# Substitutions at a nanobody interface with a glyoxalase-like protein

The starting design was a 116-residue nanobody (VHH) modelled against a glyoxalase-like domain-containing protein from Butyricicoccus sp., where it sat across a helix and the loop that follows it.

Target sequence: MTLSNIIALQTLESWQGFISKPADAILLGHNAAEIYFEEDDLDRFLVRLAAWPDIRYVHPLKKHRWGQRVVRFYDPDGHIIEVGENITTVVRRFLAGGMTVAQAAKRMDVPEAFIRSHREDAL

Starting nanobody: QVQLVESGGGLVRTGGSLRLSCAASGSISSDLVMKWYRQAPGLQREWIATILLDLENLYASSVEGRFTGSRENEETVYLYLNNLEPEDTAVYYCEVENVETPEKYWGQGTQVTVSS

Structure prediction before any mutation:
């Protein structure tokens, strides 16, 4: 369940004031959380990502067990960013490969309703 | 495996221009990202440009507006150095990175010397 999708950026100084903590109590680079995005054209995103100097990867491109390709990297402040394929693309790939809705649901470990809601029937 | 050869360096006067080139050979894939770095004596290597085939190039603020890159194909990039200043004196390196398996390859560098 998503209660809010608003994210704010703060300087370290302003954040110290807002939460009443000294700088040494604000732990960056802790690997305990991530921000997740989906990208319609992951291959193009990978080129754009690599175009920046000094990108620090958590891991290079890999595929999750449910068939989604993803990459994880650190932002300049050490927050983990995950970018993955649009999940509808993954569902369509399994179905186009010959899987039924039931087979894709089992393969991805999701309800069949999830597969149907992400299916884009041939128009 | 990729091999890189930079060329086009030389001695120029302040305000002069040069064109650097970088040619890649070997196992070339379409997922290569080509970059320019430079290293002045006694300093750390500095990123200056990323040259993309089908996307807008990126430049470091220190060279933006004076240096322009172009990419003819997957194997060859150019860097046009305009309005050169003595602080641009450095060895210029080409770097290539594979986006899927971030392997980096470097050339041997080409010297640029800007006299006053």
């Amino acid at each position: 369940m998503t209660l809010s999708n608003i994210i704010a950026l703060q300087t370290l100084e302003s954040w110290q004031g807002f939460i009443s903590k000294p700088a040494d109590a604000i732990l960056l680079g802790h690997n305990a959380a991530e921000i997740y995005f989906e990208e319609d054209d992951l291959d193009r995103f990978l080129v754009r990502l690599a175009a920046w100097p000094d990108i620090r990867y958590v891991h290079p491109l890999k595929k999750h067990r449910w068939g989604q390709r993803v990459v994880r990297f650190y932002d300049p402040d050490g927050h983990i960013i995950e970018v993955g394929e649009n999940i509808t693309t993954v569902v369509r790939r399994f179905l186009a490969g010959g899987m039924t809705v039931a087979q894709a649901a089992k393969r991805m470990d999701v309800p069949e309703a999830f597969i149907r809601s992400h299916r884009e029937d041939a128009l | 495996q990729v091999q890189l050869v930079e060329s086009g360096g030389g001695l120029v006067r302040t305000g002069g221009s040069l064109r650097l080139s970088c040619a890649a050979s070997g196992s070339i894939s379409s997922d290569l990202v080509m970059k320019w770095y430079r290293q002045a004596p006694g300093l750390q290597r500095e990123w200056i440009a990323t040259i993309l085939l089908d996307l807008e190039n990126l430049y470091a603020s220190s060279v933006e507006g004076r240096f322009t890159g172009s990419r003819e194909n997957e194997e060859t990039v150019y860097l046009y150095l305009n309005n050169l200043e003595p602080e641009d004196t450095a060895v210029y390196y080409c770097e290539v990175e594979n986006v899927e398996t971030p392997e980096k390859y470097w050339g041997q560098g080409t010297q640029v010397t800007v006299s006053s």

Numbering is sequential along each chain and follows no antibody scheme. At the end of the helix, binder Lys35 hydrogen-bonded to the backbone of target Ala50 and Trp52, and binder Thr50 to that of target Ala51. Binder Val33, Leu52, Leu55, Leu58 and Val99 lined the helix, and binder Glu100 lay near target Asp43. In the loop, target Pro53 and Pro60 met binder Trp47 and Pro102, respectively.

All structures and binding changes were computed, and none was measured in the laboratory. Each variant was built on and compared with the working design, the best one up to that point.

## Around the end of the target helix

The first variant was K35W+E100V. It replaced the CDR1 lysine bonded to the target backbone and the CDR3 glutamate near target Asp43. Predicted binding dropped sharply. The variant could not be placed reliably on the target. Tryptophan probably could not reproduce the bonds of lysine's ammonium group, although neither substitution was tested alone.

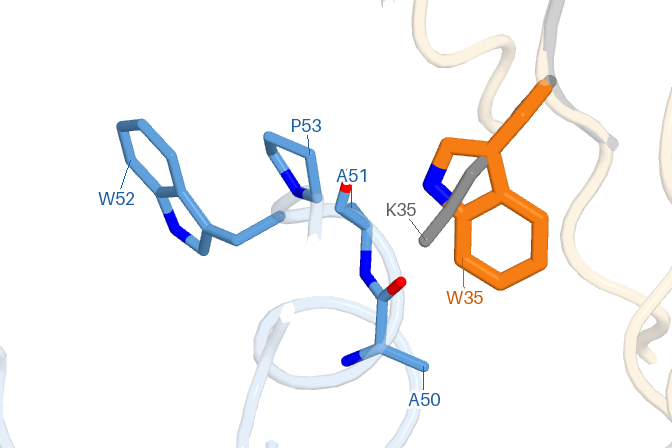
K35W overlaid on the earlier pose near target Ala50, Ala51 and Trp52, with the old side chain gray, the new one orange and target residues blue. Only one of the repeated predictions is pictured each time, with dashes for its possible hydrogen bonds; some don't hold up in repeat predictions, and the text doesn't count them.

In L52I+E97L, binder Leu52 had rested against target Ala51, while binder Glu97 had only grazed target Ala50 and Tyr57. The computed verdict was an impaired binder. Its position was uncertain, so contacts could not show whether the altered branching or the lost charge mattered.

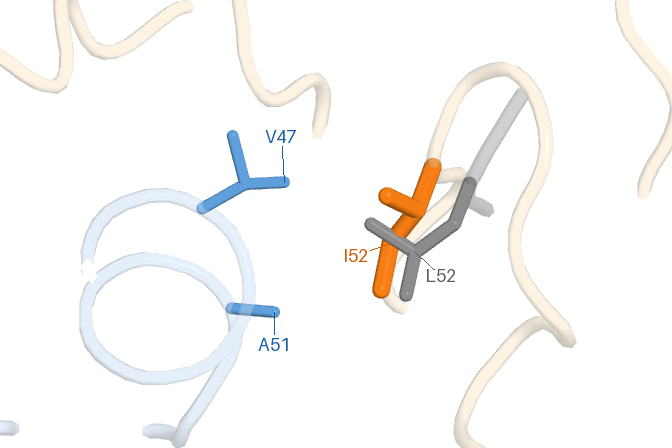
L52I beside target Val47 and Ala51.

K35R+L58S changed the backbone-bonding lysine and a CDR2 leucine, both in contact with target Ala51. Following these substitutions, the nanobody was expected to bind far less tightly. No dependable arrangement emerged. Keeping the positive charge was not sufficient in this pair, perhaps because arginine's broader tip fitted poorly or serine gave up nonpolar contact.

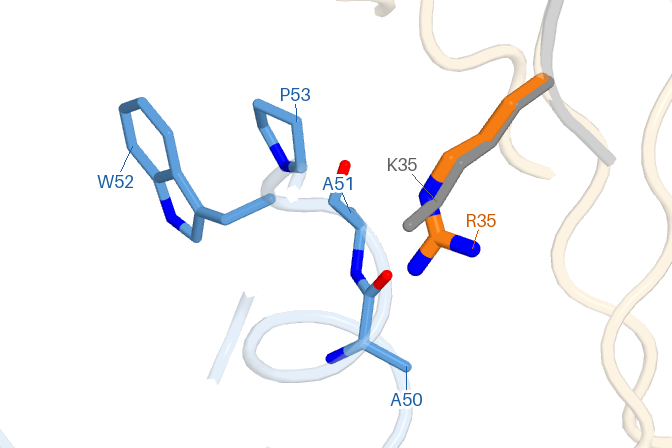
K35R overlaid on the earlier pose, with target Ala50, Ala51 and Trp52.

## CDR3 opposite target Asp43

E100Y replaced the binder glutamate that had faced the like charge of target Asp43. It left the modelled hold on the target tighter and entered the working design. The tyrosine hydrogen-bonded to target Asp43 and lay against that residue, Leu46 and Leu61. It probably relieved repulsion while suiting a patch that was partly acidic and partly nonpolar.

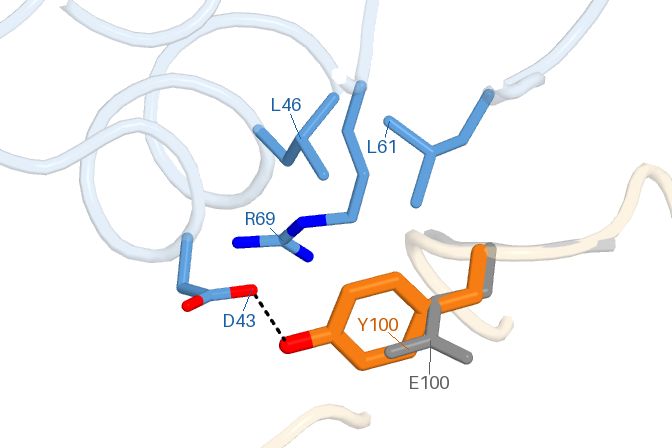
E100Y among target Asp43, Leu46, Leu61 and Arg69.

Y100N exchanged that tyrosine, with its hydrogen bond and leucine contacts, for a small amide. In this variant, the predicted association was weaker than in the working design. Asparagine only brushed target Leu46, Pro60 and Leu61, although binder Leu55 gained contact with target Arg44. Since asparagine is also neutral, tyrosine's reach and ring appeared to contribute beyond removing a charge.

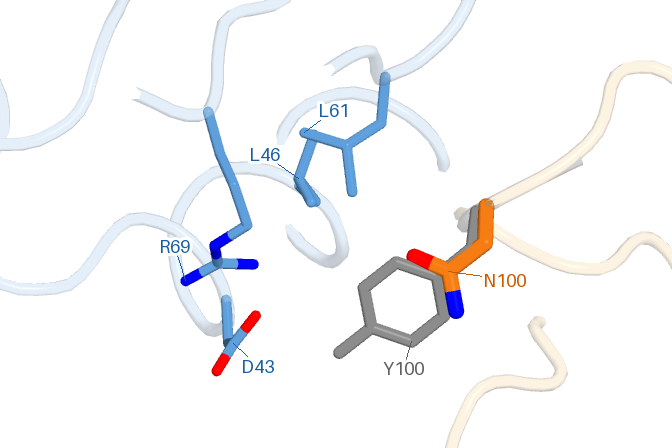
Y100N with target Asp43, Leu46, Leu61 and Arg69.

## Along the helix face

K35R+T50N altered both binder side chains that hydrogen-bonded to the target backbone from Ala50 to Trp52. The prediction flagged a large affinity loss. The complex had no well-defined geometry, consistent with these bonds needing precisely placed donors, though the two effects could not be separated.

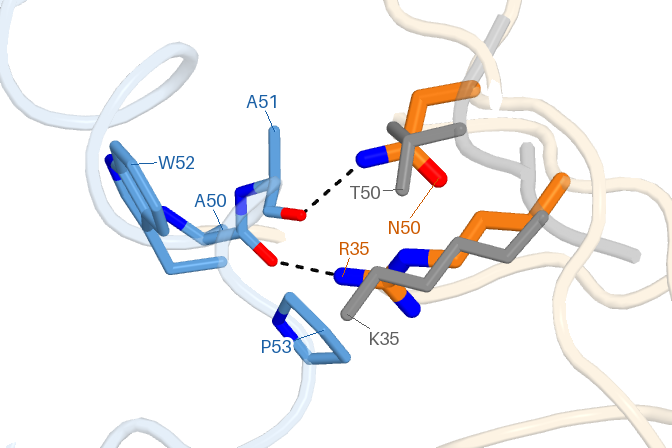
K35R+T50N near target Ala50, Ala51, Trp52 and Pro53.

In V33G+L55E, binder Val33 had covered target Val47 and Ala50, and binder Leu55 had leaned on target Arg48 in the working design. Modelled binding fell steeply. No trustworthy placement was found. Any attraction between glutamate and the target's arginines seemed insufficient to offset losing both nonpolar side chains.

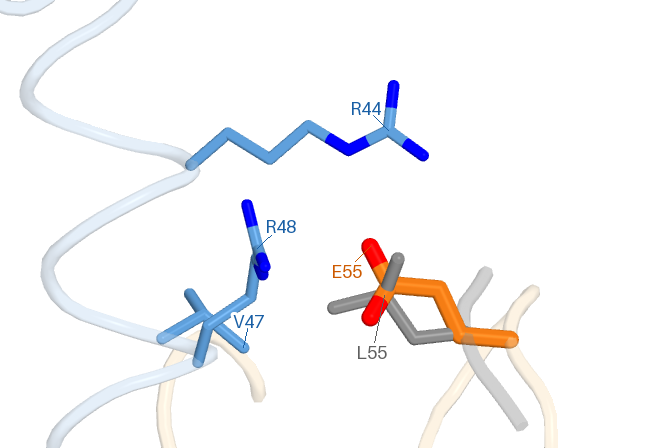
L55E overlaid on the earlier pose, with target Arg44, Val47 and Arg48.

L52R+V99A replaced the leucine on target Ala51 and the CDR3 valine on target Leu46 and Val47. The variant was judged, by prediction, a severely impaired binder. Its contacts could not be assigned. A bulky charge beside a small nonpolar residue, reduced coverage of the helix, or both may have been responsible.

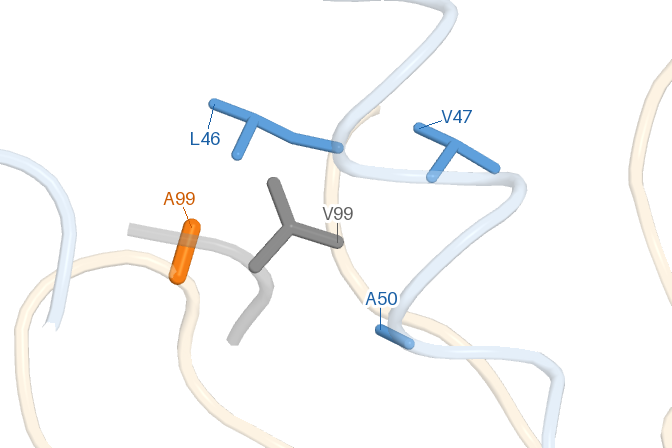
V99A overlaid on the earlier pose, with target Leu46, Val47 and Ala50.

K35H changed only the lysine bonded to target Ala50 and Trp52. With this substitution, the nanobody was expected to bind much less tightly. It no longer settled into a reliable position, which showed that the modelled complex was sensitive to this residue alone. Histidine, shorter and mostly neutral, probably could not engage the same backbone carbonyls.

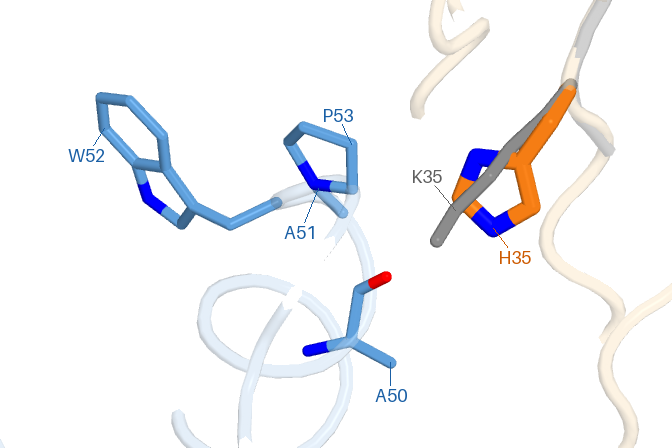
K35H overlaid on the earlier pose, with target Ala50, Ala51 and Trp52.

In L52G+D54E, binder Leu52 had contacted target Ala51, and binder Asp54 had skimmed target Arg44. The pair left the computed hold looser than that of the working design. Glycine made no consistent contact and glutamate remained marginal, while binder Leu55 gained contact with target Val47. Lost nonpolar coverage was a plausible cause, but it was not isolated.

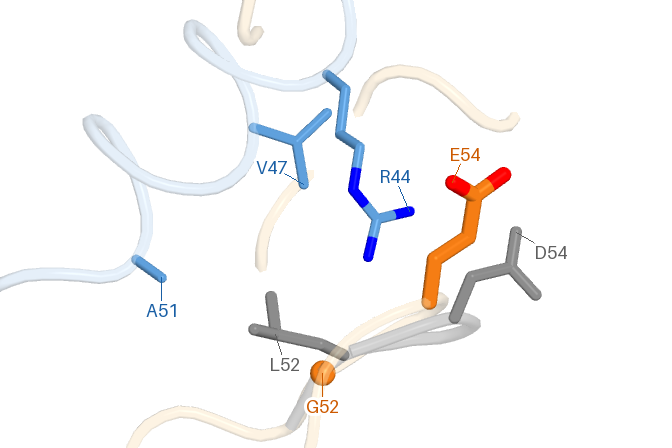
L52G+D54E near target Arg44, Val47 and Ala51.

## The edges of the interface

D31L+L55F replaced a CDR1 aspartate with no persistent target contact and the CDR2 leucine on target Arg48. In this variant, the predicted association was stronger, and both substitutions joined E100Y in the working design. Binder Leu31 reached target Asp43, while binder Phe55 spread over target Arg44, Val47 and Arg48. An aromatic ring can lie along arginine side chains, so broader helix coverage may explain the gain, with either substitution contributing.

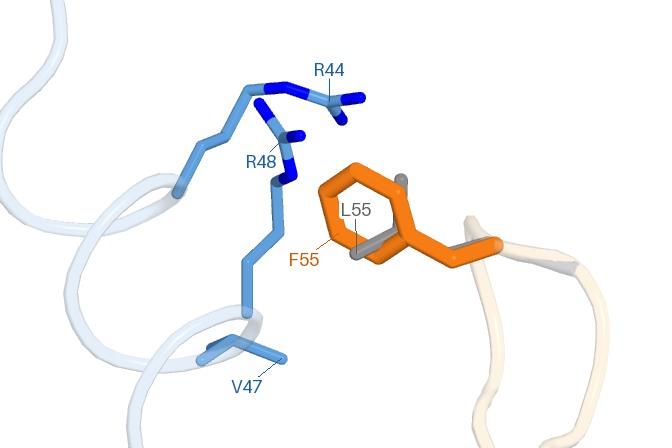
L55F against target Arg44, Val47 and Arg48.

In M34F+P102L, binder Met34 had lacked a regular target partner, and binder Pro102 had touched target Pro60. The prediction flagged an affinity gain, and both substitutions were carried forward. Binder Leu102 covered target Tyr57 as well as Pro60, whereas binder Phe34 still had no consistent contact. Binder Tyr100 gained a hydrogen bond to target Arg69 and a backbone-to-backbone bond with target Leu61. Removing proline may have let CDR3 settle closer, although an indirect effect of the phenylalanine remained possible.

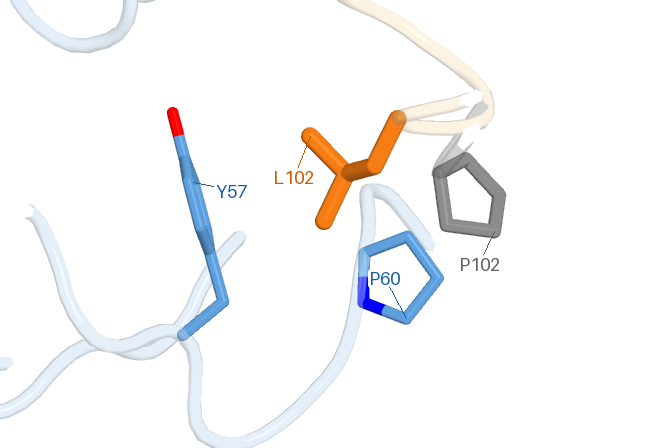
P102L beside target Tyr57 and Pro60.

## The helix and its adjoining loop

K35S+V99I shortened the lysine bonded to the target backbone and enlarged the valine on target Leu46 and Val47. Predicted binding dropped greatly. The nanobody's placement became uncertain. Serine was probably too short to replace lysine, so the result said little about isoleucine itself.

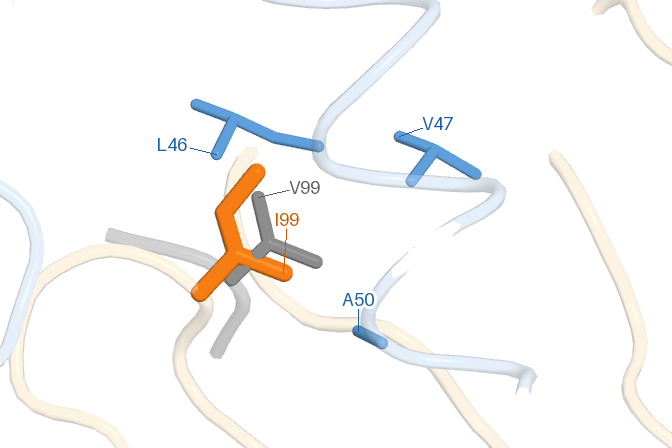
V99I near target Leu46, Val47 and Ala50.

In L58P+L102F, binder Leu58 had lain against target Ala51 and Trp52, and binder Leu102 against target Tyr57 and Pro60. The computed verdict was a much poorer binder. Proline retained only target Trp52, while phenylalanine kept both loop partners. Proline may have distorted the binder backbone, or the larger ring may have fitted less well.

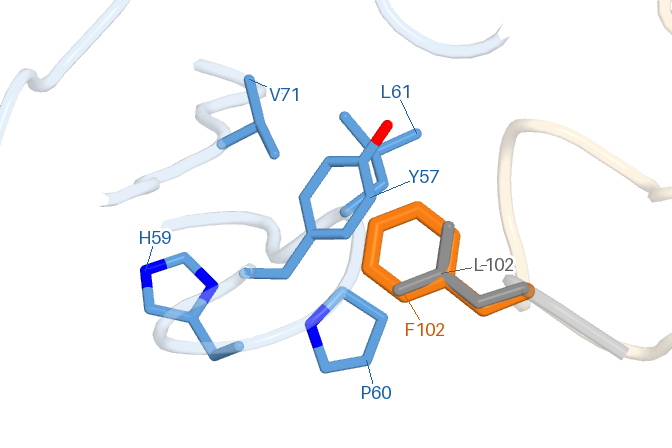
L102F with target Tyr57, His59, Pro60 and Leu61.

T50R replaced the threonine that touched target Ala51 and bonded to its backbone. Afterwards, the nanobody was expected to bind far less tightly. Arginine kept those interactions and reached target Pro53, but binder Lys35 lost its contact with target Ala51 and its bond to target Trp52. Binder Val33 also shifted from target Ala50 to Ala51. The long cation appeared to gain its contact by disturbing the neighbouring lysine.

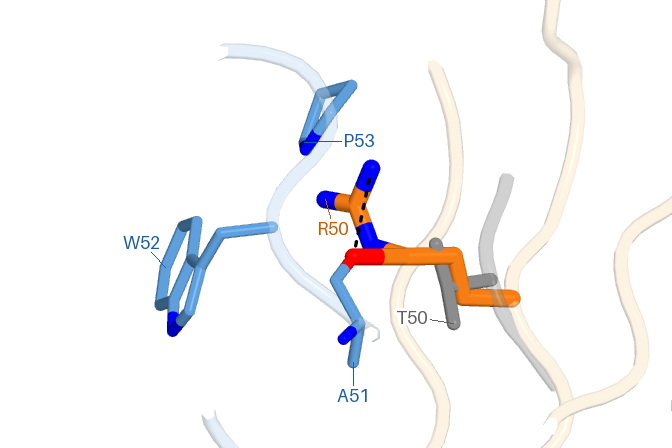
T50R beside target Ala51, Trp52 and Pro53.

V33I+L102F enlarged the valine on target Val47 and Ala50 and the leucine on target Tyr57 and Pro60. It left the modelled hold much looser. Phenylalanine added target His59, but isoleucine lost target Ala50. Binder Val99 also separated from target Val47, and binder Tyr100 lost its bond to target Arg69. Extra bulk probably displaced neighbouring contacts. Both variants containing L102F had fared very poorly, but neither isolated it.

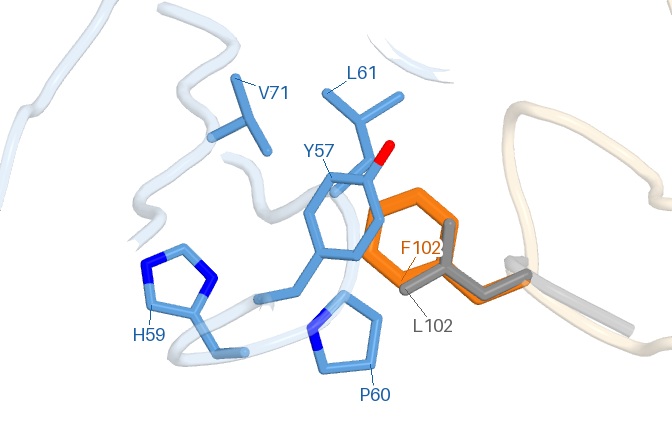
L102F near target Tyr57, His59, Pro60 and Val71.

K35V placed a short nonpolar side chain where lysine had bonded to target Ala50 and Trp52. The predicted association was far weaker than in the working design. Valine had no lasting target contact, and binder Leu58 lost target Trp52. As with histidine, the result suggested that this site required lysine's reach and charged tip.

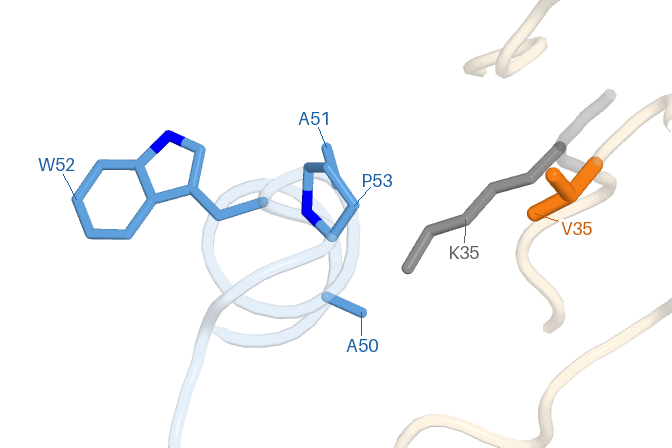
K35V with target Ala50, Ala51, Trp52 and Pro53.

In F55R+T101P, binder Phe55 had spanned target Arg44, Val47 and Arg48, and binder Thr101 had lightly touched target Pro60. The prediction flagged a large loss of affinity. The new arginine still contacted target Arg48 but sat close to its positive charge and that of target Arg44. Proline made no regular contact, and binder Tyr100 lost its interactions with target Asp43 and Leu46. Charge repulsion and a reshaped CDR3 were both plausible causes.

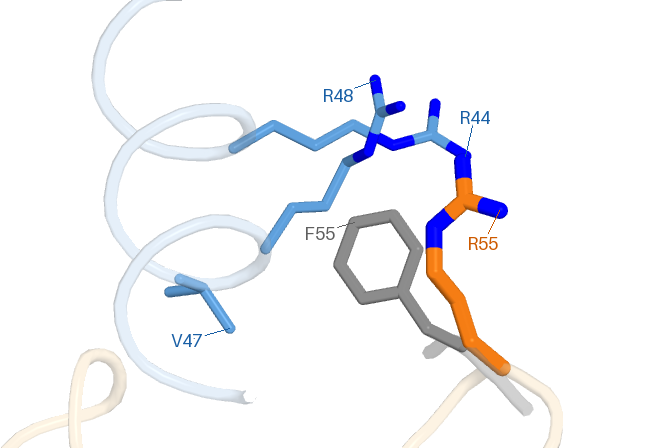
F55R beside target Arg44, Val47 and Arg48.

## The interface as a whole

The best design carried D31L+M34F+L55F+E100Y+P102L. Its interface was modelled with confidence, and its predicted binding was far better than that of the starting nanobody.

Final sequence: QVQLVESGGGLVRTGGSLRLSCAASGSISSLLVFKWYRQAPGLQREWIATILLDFENLYASSVEGRFTGSRENEETVYLYLNNLEPEDTAVYYCEVENVYTLEKYWGQGTQVTVSS

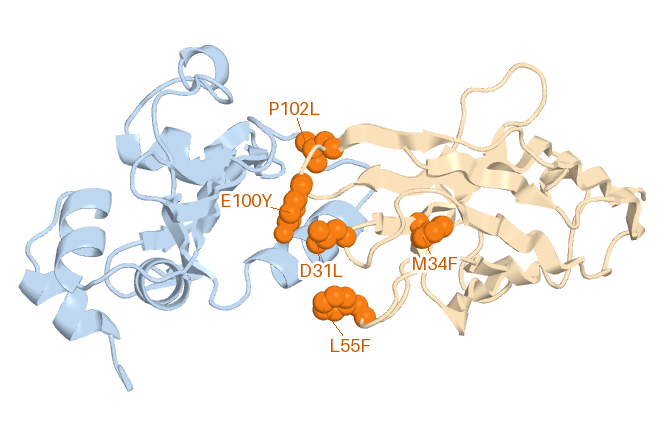
The final complex, with the target pale blue, the binder pale orange and side chains that differ from the start as orange spheres.

The predictions favored a binder that hydrogen-bonded to the target backbone at the end of the helix through lysine at position 35 and a compact threonine at 50. Every variant lacking that lysine fared far worse. Around these residues, they favored keeping the moderate nonpolar side chains of binder Val33, Leu52, Leu58 and Val99, although these were changed only in pairs.

Farther out, the predictions favored tyrosine at binder position 100, which combined hydrogen bonds to target Asp43 and Arg69 with contact to the nearby leucines. Paired substitutions also supported leucine at binder position 31, phenylalanine at 55 across the target's arginines, and leucine at 102 against target Tyr57 and Pro60. The changes to avoid, by the same predictions, were replacing or crowding binder Lys35 and, less certainly, stripping nonpolar cover from the helix or giving the binder a charge at 52 or 55, extra bulk at 33 and 102, or proline at 58 or 101.